Target, a type II restriction endonuclease from *Morganella morganii* (possibly one domain of it): MRDALKLSSACIKSLSAVEAVPDRSNQHELNGVAQLRDILGNDKKSFVVNFSIRGKDGYTQSNVTWYDARKEHPTRTEYRLYFRTNDVMSQAKEGSTLIFGLDSKNNFWAELII
Starting design, the variable heavy and light chains of an antibody: VH: QVQLKQSDAELVKPGASVKISCKASGYIDPRSAIHWVKQKPEQGLDWIGYILPGTGSTKYNEKFKDKVTLTADKSSSTASMHLNSLTSEDSAVYFCKRGPGDNEYWGQGTTLTVSS VL: DILMTQSHKFMSTSVGDRVSITCKASQDIRFEIAWYQQKPGRSPKVLIYSIDERATGVPDRFTGSGSGTDFTLTISNVQSEDLTDYFCQQEEFNKFTFGVGTKLELK

Structure prediction before any mutation:
């Protein structure tokens, strides 16, 4: 049993049905993450994230893309996280909590509470 | 240094089956997806499918679903691709690859020759 | 099916030049494009992923750009080791599709 990670700048997200179990693809797309702008900025970027289930040993890495889905709108923004499913996120379901943040070495983590 | 090591080249007869393996020679995320790609001479790359080693879940390119079976052994970090009912059209170099874009690793390739 | 079209199978250039290799998707693939380099007898090597993210260890003379359906790999200050094959690849819609490749040759 691995100790709980201490994450800074955390964003806590309750997953909707389609965010947890995408209808027609192997990709997850999360909205409601605008608070991450303080650490990710305004520009599209892709980076590696460590995915884990809180309280269980092990993790897996996936690329995650941060982008503004309304980038062409003159005054409105809608930031999203977009990534392929993996061994961790394939276990997600509606209402699961995902904690997204940085560890003490500035590595990105996405921890799933099931 | 991490490398993906694939099994040796194969020379087989039409109608036979073959198993091509892919094993990490150093640390690699044992849960990372393992993709397989086919390359014929003077042609592009063809994606065959992937396997998620943690759950055993697979996805196949439709054109290969009746030709190929993917398996993985997470404990040994070894993935295998089984090709059945071989024909000359299956003669190609087959690659495995693992890891997300920034940490992507490719095997050296396995040449399969199907000859009567 | 999504087609990835590289309009030039061969392109000629000189060491020190700037060259752009293009790729067109038959449908909008968002940012799900990667560029690969492959030298004779070797496995492919990822250069750029997610349109413009350079993979670790790839020289900064390689840049990616584009959006939607039109994508470009640009090589500035071409070196002799860059005279090889380049493939684009998309990963949208639960399917992975490669372009047929562009061979970069000495003029």
């Amino acid at each position: 049993m691995r100790d709980a990670l201490k994450l800074s700048s955390a964003c806590i997200k309750s997953l909707s049905a389609v965010e947890a179990v995408p209808d027609r693809s192997n990709q997850h797309e999360l909205n409601g993450v605008a608070q991450l702008r303080d650490i990710l900025g305004n520009d599209k970027k892709s980076f590696v994230v460590n995915f884990s289930i809180r309280g269980k040993d092990g993790y897996t890495q996936s690329n995650v893309t941060w982008y503004d889905a309304r980038k062409e709108h003159p005054t409105r923004t809608e930031y999203r996280l977009y990534f392929r499913t993996n061994d961790v996120m394939s276990q997600a379901k509606e209402g699961s909590t995902l904690i997204f943040g940085l560890d003490s070495k500035n590595n990105f983590w996405a921890e799933l509470i099931i | 240094q991490v490398q993906l090591k694939q099994s040796d080249a194969e020379l087989v007869k039409p109608g036979a089956s073959v198993k091509i393996s892919c094993k990490a020679s150093g640390y690699i995320d044992p849960r990372s997806a393992i993709h397989w790609v086919k390359q014929k001479p003077e042609q592009g790359l063809d994606w065959i499918g992937y396997i998620l080693p943690g759950t055993g879940s697979t996805k196949y390119n439709e054109k290969f679903k009746d030709k190929v079976t993917l398996t993985a052994d997470k404990s040994s970090s070894t993935a295998s691709m089984h090709l059945n009912s071989l024909t000359s059209e299956d003669s190609a170099v087959y690659f495995c690859k693992r890891g997300p874009g920034d940490n992507e690793y490719w095997g050296q390739g396995t040449t399969l020759t199907v000859s009567s | 099916d999504i087609l990835m079209t590289q309009s030039h199978k061969f392109m000629s250039t000189s060491v020190g030049d700037r060259v752009s290799i293009t790729c067109k998707a038959s449908q909008d693939i968002r940012f799900e494009i990667a560029w690969y380099q492959q030298k004779p007898g070797r496995s492919p090597k990822v250069l750029i992923y997610s349109i413009d993210e350079r993979a670790t260890g790839v020289p900064d003379r390689f840049t990616g750009s584009g959006s939607g359906t039109d994508f470009t790999l640009t090589i500035s200050n071409v070196q002799s080791e860059d005279l090889t094959d380049y493939f684009c690849q998309q990963e949208e819609f639960n399917k992975f599709t490669f372009g047929v490749g562009t061979k970069l040759e000495l003029k």

Residues are numbered sequentially along each chain. The site on the target is mostly polar strand and loop. Lys44 and Arg84 give it positive charge, Glu29 and Asp87 negative charge, and Tyr59, Tyr67 and Tyr82 aromatic surface. At the outset, the light chain covered the stretch from Lys44 to Ser46 along with Glu29, Tyr67, Tyr82 and Arg84, while the heavy chain sat near Thr60, Gln61 and Asp87. Every structure here is a model, and every effect on binding was computed by scoring the interfaces a structure predictor produced; none was measured. Each step altered the incumbent, the best design so far.

## Step 1: heavy arginine 31 to tyrosine, light phenylalanine 31 to lysine

Between this pair of mutations and the incumbent, predicted binding favored the incumbent by a large margin. Heavy Arg31 had lain against the target's Thr60 and Asp87, and light Phe31 against Lys44, Thr65, Tyr67 and Tyr82. The model could not place the variant reliably, so its new contacts cannot be read. Losing the aromatic ring at light 31 probably hurt, but the pair was not separated. The incumbent stayed.

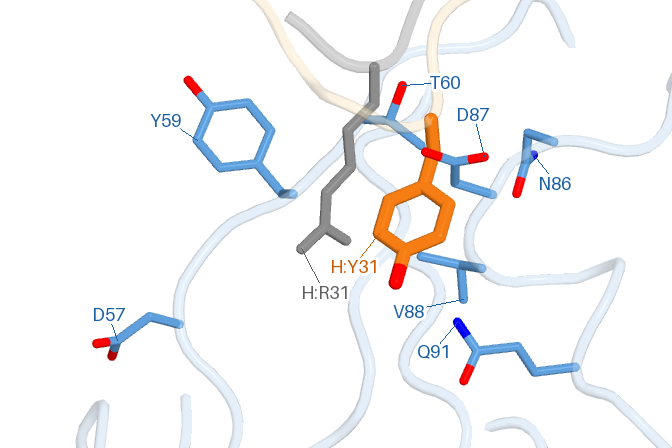
Heavy arginine 31 to tyrosine near the target's Tyr59, Thr60 and Asp87, with the old side chain gray, the new one orange and target residues blue, the variant laid onto the earlier pose. These views use one predicted model apiece and draw its polar contacts as dashes; the discussion ignores those that don't recur across predictions.

## Step 2: heavy glycine 54 to asparagine, heavy asparagine 103 to aspartate

For this pair, predicted binding to the target was far lower. Gly54 had made a backbone hydrogen bond to the target's Asp87, and Asn103 a hydrogen bond to Gln61. Neither replacement settled into a dependable position. Aspartate brought a negative charge where a neutral side chain had met neutral Gln61, which may have been unfavorable. The incumbent was kept.

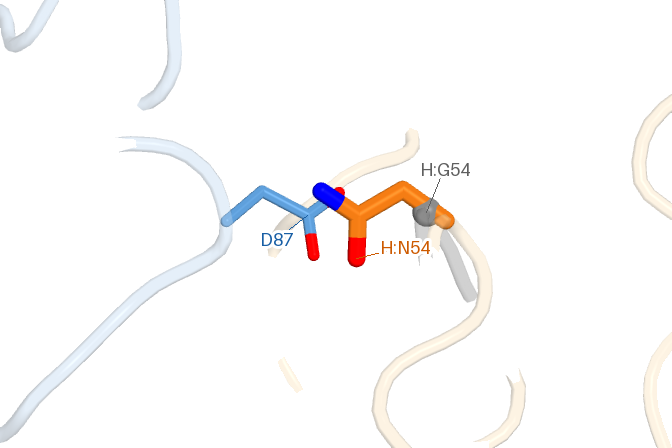
Heavy glycine 54 to asparagine beside the target's Asp87, with the variant laid onto the earlier pose.

## Step 3: light serine 50 to histidine, light glutamate 53 to threonine

Predicted binding with these two mutations worsened plainly. Light Ser50 had hydrogen-bonded to Lys44 through its backbone and also to Ser46. Glu53 had formed a salt bridge with Lys44, a hydrogen bond to the backbone of Ser46, and packing against Ser46. The variant's pose was too uncertain to show what replaced them. Threonine carries no charge to pair with Lys44, a likely part of the loss. The incumbent remained.

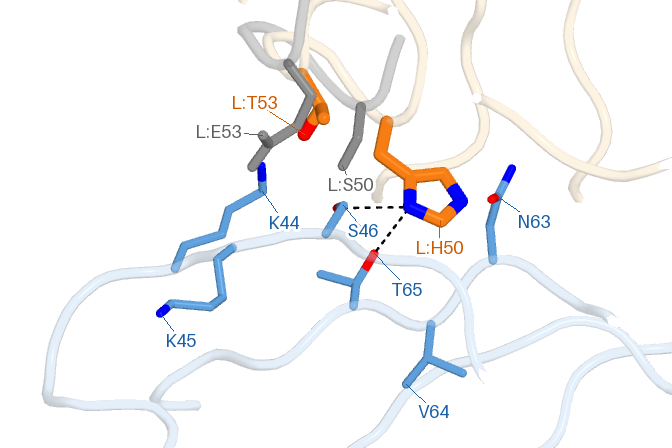
Light serine 50 to histidine and light glutamate 53 to threonine, around the target's Lys44, Lys45 and Ser46.

## Step 4: heavy tyrosine 50 to asparagine, light serine 50 to tyrosine

Introduced into the incumbent, these mutations produced a large loss in predicted binding. Heavy Tyr50 had hydrogen-bonded to the target's Asn26; light Ser50 had held Lys44 and Ser46 as before. No trustworthy arrangement emerged for either new residue. Tyrosine is much larger than serine, as histidine was in step 3, so bulk at light 50 may be poorly tolerated, though neither step tested it alone. The incumbent held its place.

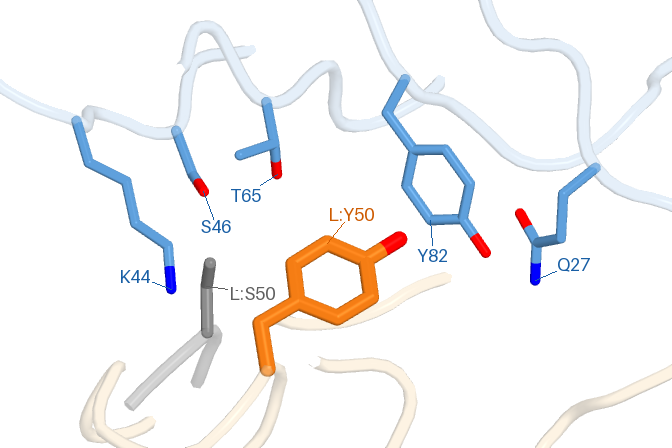
Light serine 50 to tyrosine, near the target's Lys44, Ser46 and Tyr82.

## Step 5: light phenylalanine 93 to tyrosine

This variant showed essentially unchanged predicted binding. Phe93 had made only slight contact with the target's Arg24. Tyr93 gained a hydrogen bond to Asn26, but through its backbone rather than its new hydroxyl, while light Glu32 lost its salt bridge with Arg84. The gain and the loss may have offset each other. With no advantage shown, the mutation was not carried forward.

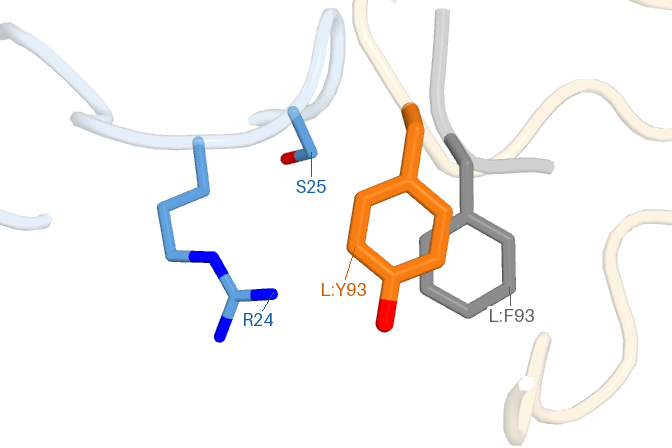
Light phenylalanine 93 to tyrosine, near the target's Arg24 and Ser25.

## Step 6: heavy glycine 54 to leucine, light arginine 30 to lysine

Set against the incumbent, this pair came out far behind in predicted binding. Gly54 again stood to lose its backbone bond to Asp87. Light Arg30 had formed a salt bridge with Glu29, a hydrogen bond to Tyr67 and packing against Tyr82. The variant's placement was unreliable. Lysine keeps the positive charge but has fewer hydrogen-bonding groups than arginine, so it may not serve these partners equally well. The incumbent stayed.

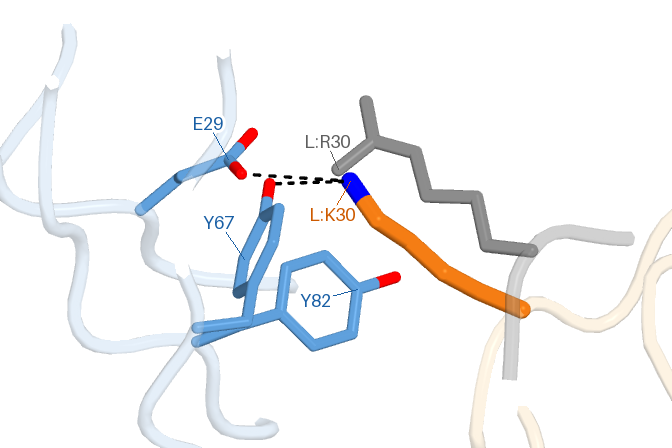
Light arginine 30 to lysine, with the target's Glu29, Tyr67 and Tyr82.

## Step 7: light aspartate 52 to phenylalanine, light asparagine 94 to glutamine

For these two mutations, predicted binding was far lower. Asp52 had formed a salt bridge with the target's Lys44, and Asn94 had packed against Asn26. The model gave no dependable view of the new contacts. Phenylalanine cannot supply the negative charge that Lys44 had met, a probable contributor, but glutamine's share is unknown. The incumbent was retained.

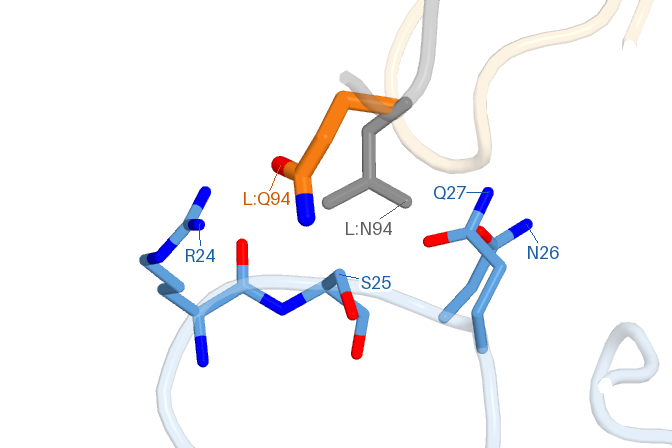
Light asparagine 94 to glutamine near the target's Arg24, Ser25 and Asn26, with the variant laid onto the earlier pose.

## Step 8: heavy aspartate 102 to serine

Predicted binding with this mutation improved plainly. Yet Asp102 had only grazed the target's Asn63, and Ser102 only grazed Val48. These contacts do not explain the gain; removing a charge that had no partner is one possibility. Serine 102 was carried forward in a new incumbent.

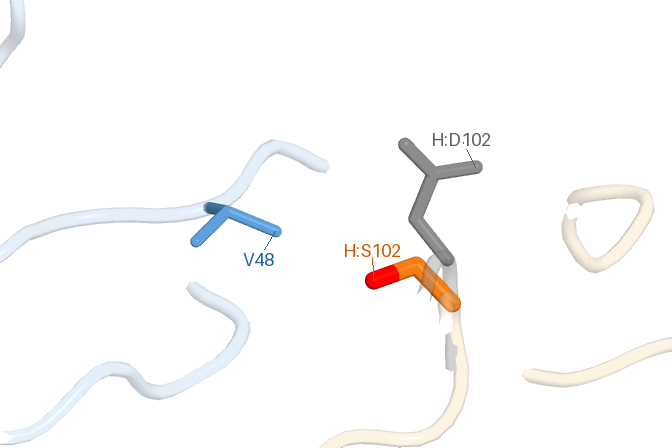
Heavy aspartate 102 to serine, near the target's Val48.

## Step 9: heavy arginine 31 to tyrosine, heavy serine 32 to isoleucine

Introduced together into the new incumbent, these mutations produced no clear net change in predicted binding. In this incumbent, Arg31 packed against and formed a salt bridge with Asp87, while Ser32 made slight contact with Thr60. Tyr31 instead packed on Gly58 and Tyr59, and Ile32 on Gln61. Heavy Asp29, however, lost its contacts with Thr60 and Gln61. New packing may have roughly paid for lost polar contacts. Neither mutation was kept.

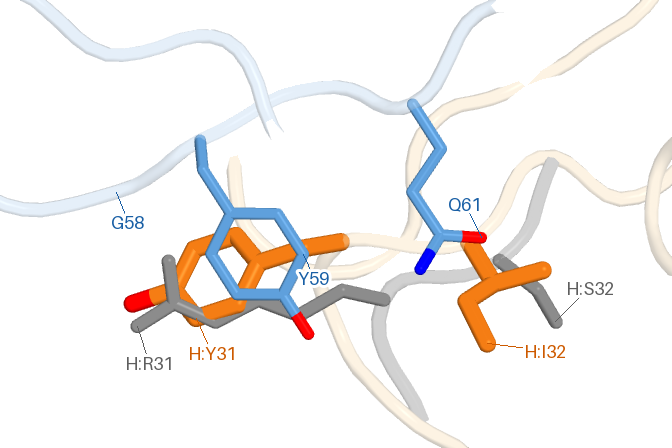
Heavy arginine 31 to tyrosine and heavy serine 32 to isoleucine near the target's Gly58, Tyr59 and Gln61, with the old binder laid onto the new pose.

## Step 10: heavy arginine 31 to histidine, heavy proline 100 to leucine

This double variant showed plainly improved predicted binding. His31 gave up the contacts with Asp87 but packed on and hydrogen-bonded to Tyr59. Pro100 had barely met Gln61 and Asn63; Leu100 packed on Val48, Gln61 and Ser62. Heavy Asp29 moved from Thr60 to Tyr59 and bonded to Gln61 in a new way. Leucine's greater nonpolar surface probably suited Val48, but the two mutations were not separated. Both were carried forward.

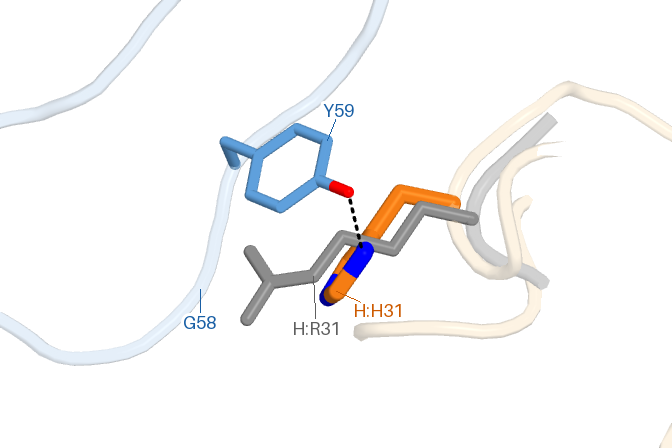
Heavy arginine 31 to histidine near the target's Gly58 and Tyr59, with the old binder laid onto the new pose.

## Step 11: heavy threonine 55 to serine, light asparagine 94 to tyrosine

Between this pair and the incumbent, predicted binding plainly favored the variant. Heavy Thr55 had only brushed Asp87, and Ser55 made no steady contact. Light Asn94 had packed on and hydrogen-bonded to Arg84. Tyr94 turned to other partners, bonding to Thr60 and the backbone of Asp87 and packing on Asn86 and Asp87. Elsewhere, light Glu91 lost its salt bridge with Arg84, while light Ile29 and Gln90 gained hydrogen bonds to it. Tyrosine's larger, still polar side chain likely helped, though the pair was tested only together. Both became part of the incumbent.

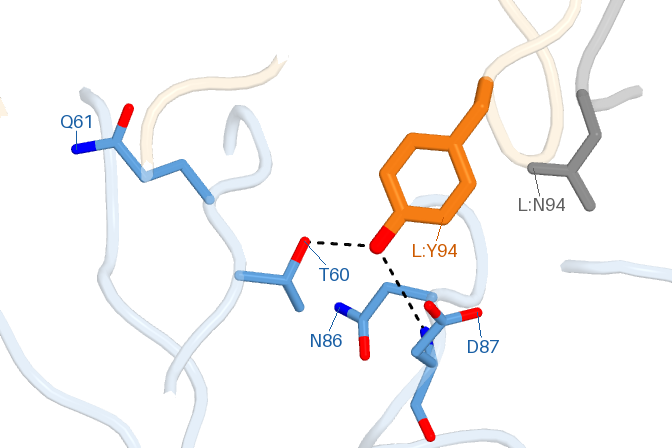
Light asparagine 94 to tyrosine near the target's Thr60, Asn86 and Asp87, with the old binder laid onto the new pose.

## Step 12: heavy serine 57 to arginine, light phenylalanine 31 to serine

For this pair, predicted binding was far lower. Heavy Ser57 had barely met Asp87, while light Phe31 packed on Lys44, Thr65, Tyr67 and Tyr82. The variant's pose could not be trusted. Serine, like lysine in step 1, lacks an aromatic ring to cover that patch, a plausible reason for the loss. The incumbent was unchanged.

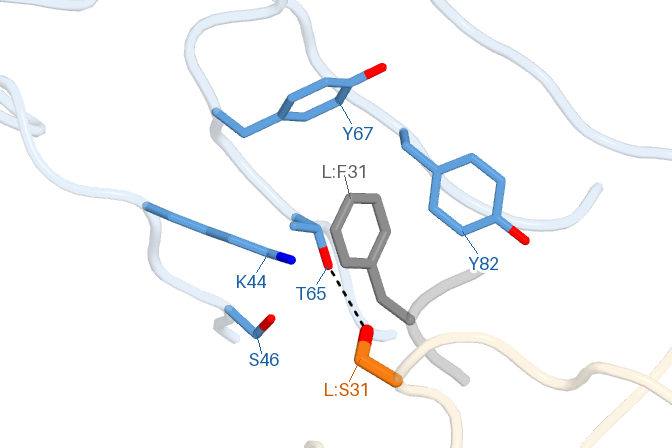
Light phenylalanine 31 to serine, with the target's Lys44, Thr65, Tyr67 and Tyr82.

## Step 13: heavy glycine 54 to glutamate, light glutamate 91 to aspartate

Predicted binding with these mutations worsened plainly. Position 54 made no steady contact before or after. Asp91 kept the backbone hydrogen bond to Arg84 and even added a salt bridge, but light Ile29 and Gln90 lost their bonds to Arg84, and light Glu92 its packing on Asn26. One new salt bridge apparently did not repay those losses. Neither mutation was kept.

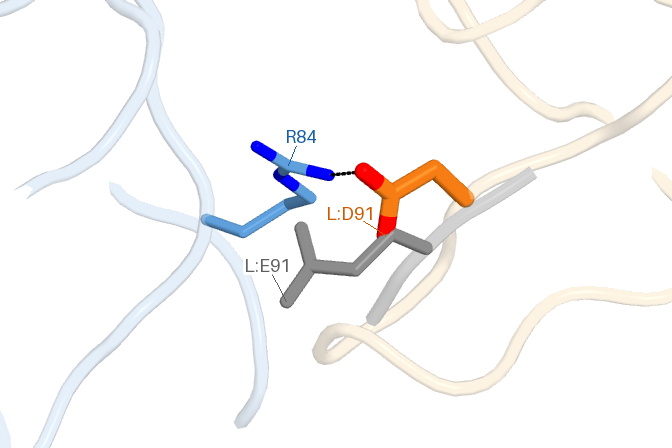
Light glutamate 91 to aspartate, beside the target's Arg84.

## Step 14: heavy glycine 99 to aspartate, light glutamate 92 to tyrosine

Introduced into the incumbent, this pair produced a large loss in predicted binding. Gly99 had touched nothing steadily; Asp99 formed a salt bridge with Arg84. Light Glu92 had packed on Asn26 and Arg84, whereas Tyr92 packed on Tyr82. The binder also shifted, and heavy His31 and Leu100 lost packing on Tyr59, Val48 and Ser62. That disruption probably outweighed the added salt bridge. The incumbent stayed.

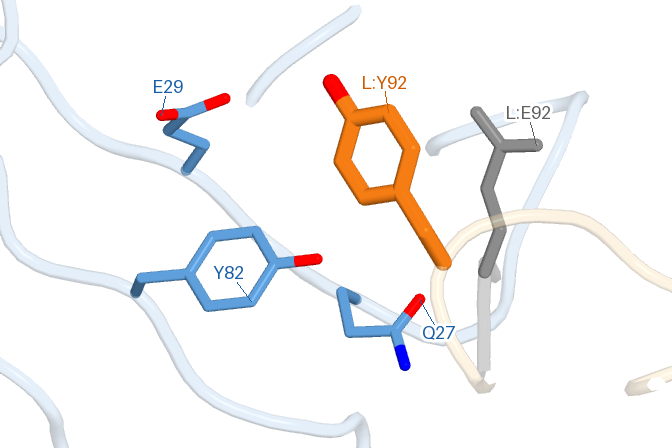
Light glutamate 92 to tyrosine near the target's Gln27, Glu29 and Tyr82, with the old binder laid onto the new pose.

## Step 15: light glutamate 92 to tyrosine

Alone, this mutation showed greatly reduced predicted binding, so it was enough by itself to cause a large loss; the effect of aspartate 99 remains unclear. Tyr92 left Asn26 and Arg84 for Ser25 and Gln27. The pose shifted again, and light Ile29, Glu32 and Gln90 lost contacts with Arg84. Replacing a negative residue beside positive Arg84 may be part of the cause. The incumbent was kept.

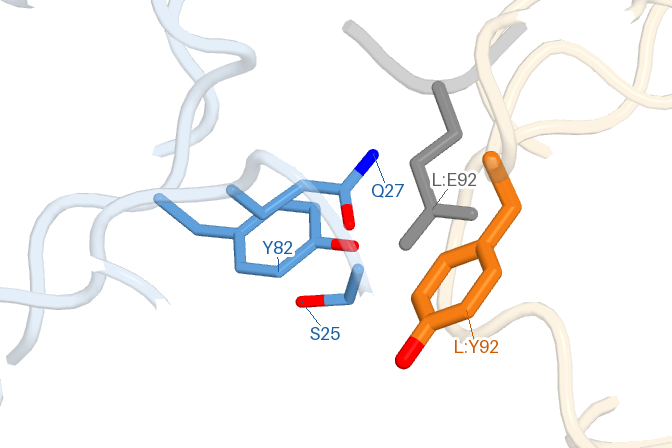
Light glutamate 92 to tyrosine near the target's Ser25, Gln27 and Tyr82, with the old binder laid onto the new pose.

## Step 16: light arginine 30 to lysine, light tyrosine 94 to aspartate

Against the incumbent, this pair fell far short in predicted binding. Lys30 kept the packing on Tyr82 but lost the salt bridge with Glu29 and the bond to Tyr67. Asp94 gained a hydrogen bond to Asn26 and a salt bridge with Arg84, but gave up Tyr94's contacts with Thr60, Asn86 and Asp87, and the pose shifted. Lysine's poorer hydrogen bonding could again have contributed, though the shares cannot be divided. Neither mutation was carried forward.

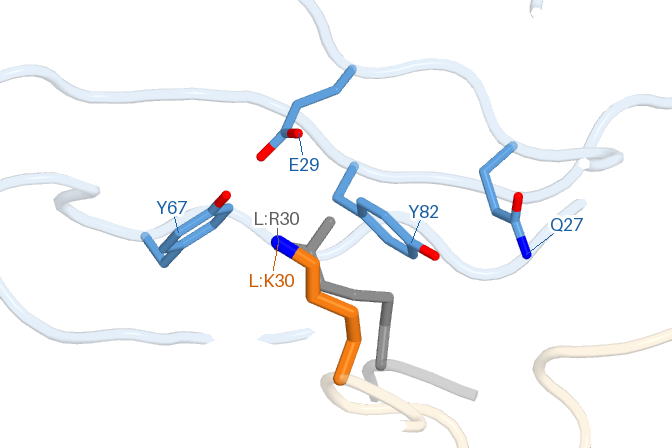
Light arginine 30 to lysine, with the target's Glu29, Tyr67 and Tyr82.

## The final design

The design from step 11 remained the best, with a large predicted gain over the start. It carried heavy histidine 31, serine 55, leucine 100 and serine 102, and light tyrosine 94.

Final design: VH: QVQLKQSDAELVKPGASVKISCKASGYIDPHSAIHWVKQKPEQGLDWIGYILPGSGSTKYNEKFKDKVTLTADKSSSTASMHLNSLTSEDSAVYFCKRGLGSNEYWGQGTTLTVSS VL: DILMTQSHKFMSTSVGDRVSITCKASQDIRFEIAWYQQKPGRSPKVLIYSIDERATGVPDRFTGSGSGTDFTLTISNVQSEDLTDYFCQQEEFYKFTFGVGTKLELK

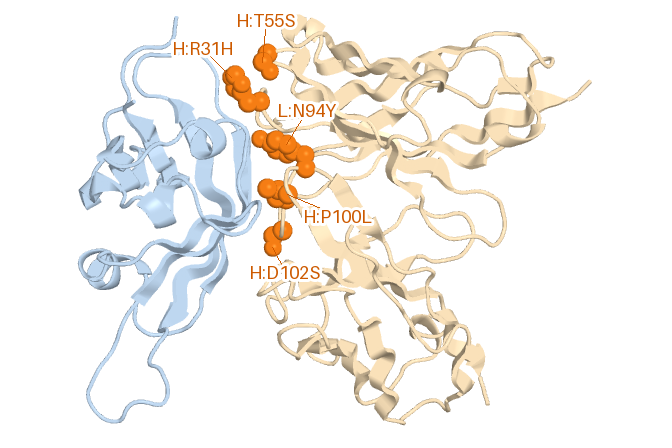
The whole final complex, with the target pale blue, the binder pale orange, and the side chains that differ from the start shown as orange spheres.

## What this target wants from a binder

The predictions favored a light chain that matched the target's charges. Asp52 and Glu53 met Lys44, and Arg30 met Glu29 and Tyr67; lysine at 30 appeared only in pairs that lost heavily. Phe31 supplied an aromatic surface for Tyr67 and Tyr82, and both nonaromatic replacements came in losing pairs. Small Ser50 suited Lys44 and Ser46 better than the bulkier residues tried, again only in pairs. Glu92 has the clearest support: changing it to tyrosine was costly even alone. At light 94, tyrosine's reach to Thr60 and Asp87 looked best, with the caveat that every change there had a companion.

On the heavy chain, histidine 31 facing Tyr59 and leucine 100 facing Val48 were favored together. Serine at 102 helped alone, for reasons the contacts leave open. Gly54 is best left alone, since all three replacements sat in losing pairs. Above all, the predictions warned against buying one new salt bridge to Arg84 at the expense of the surrounding contacts.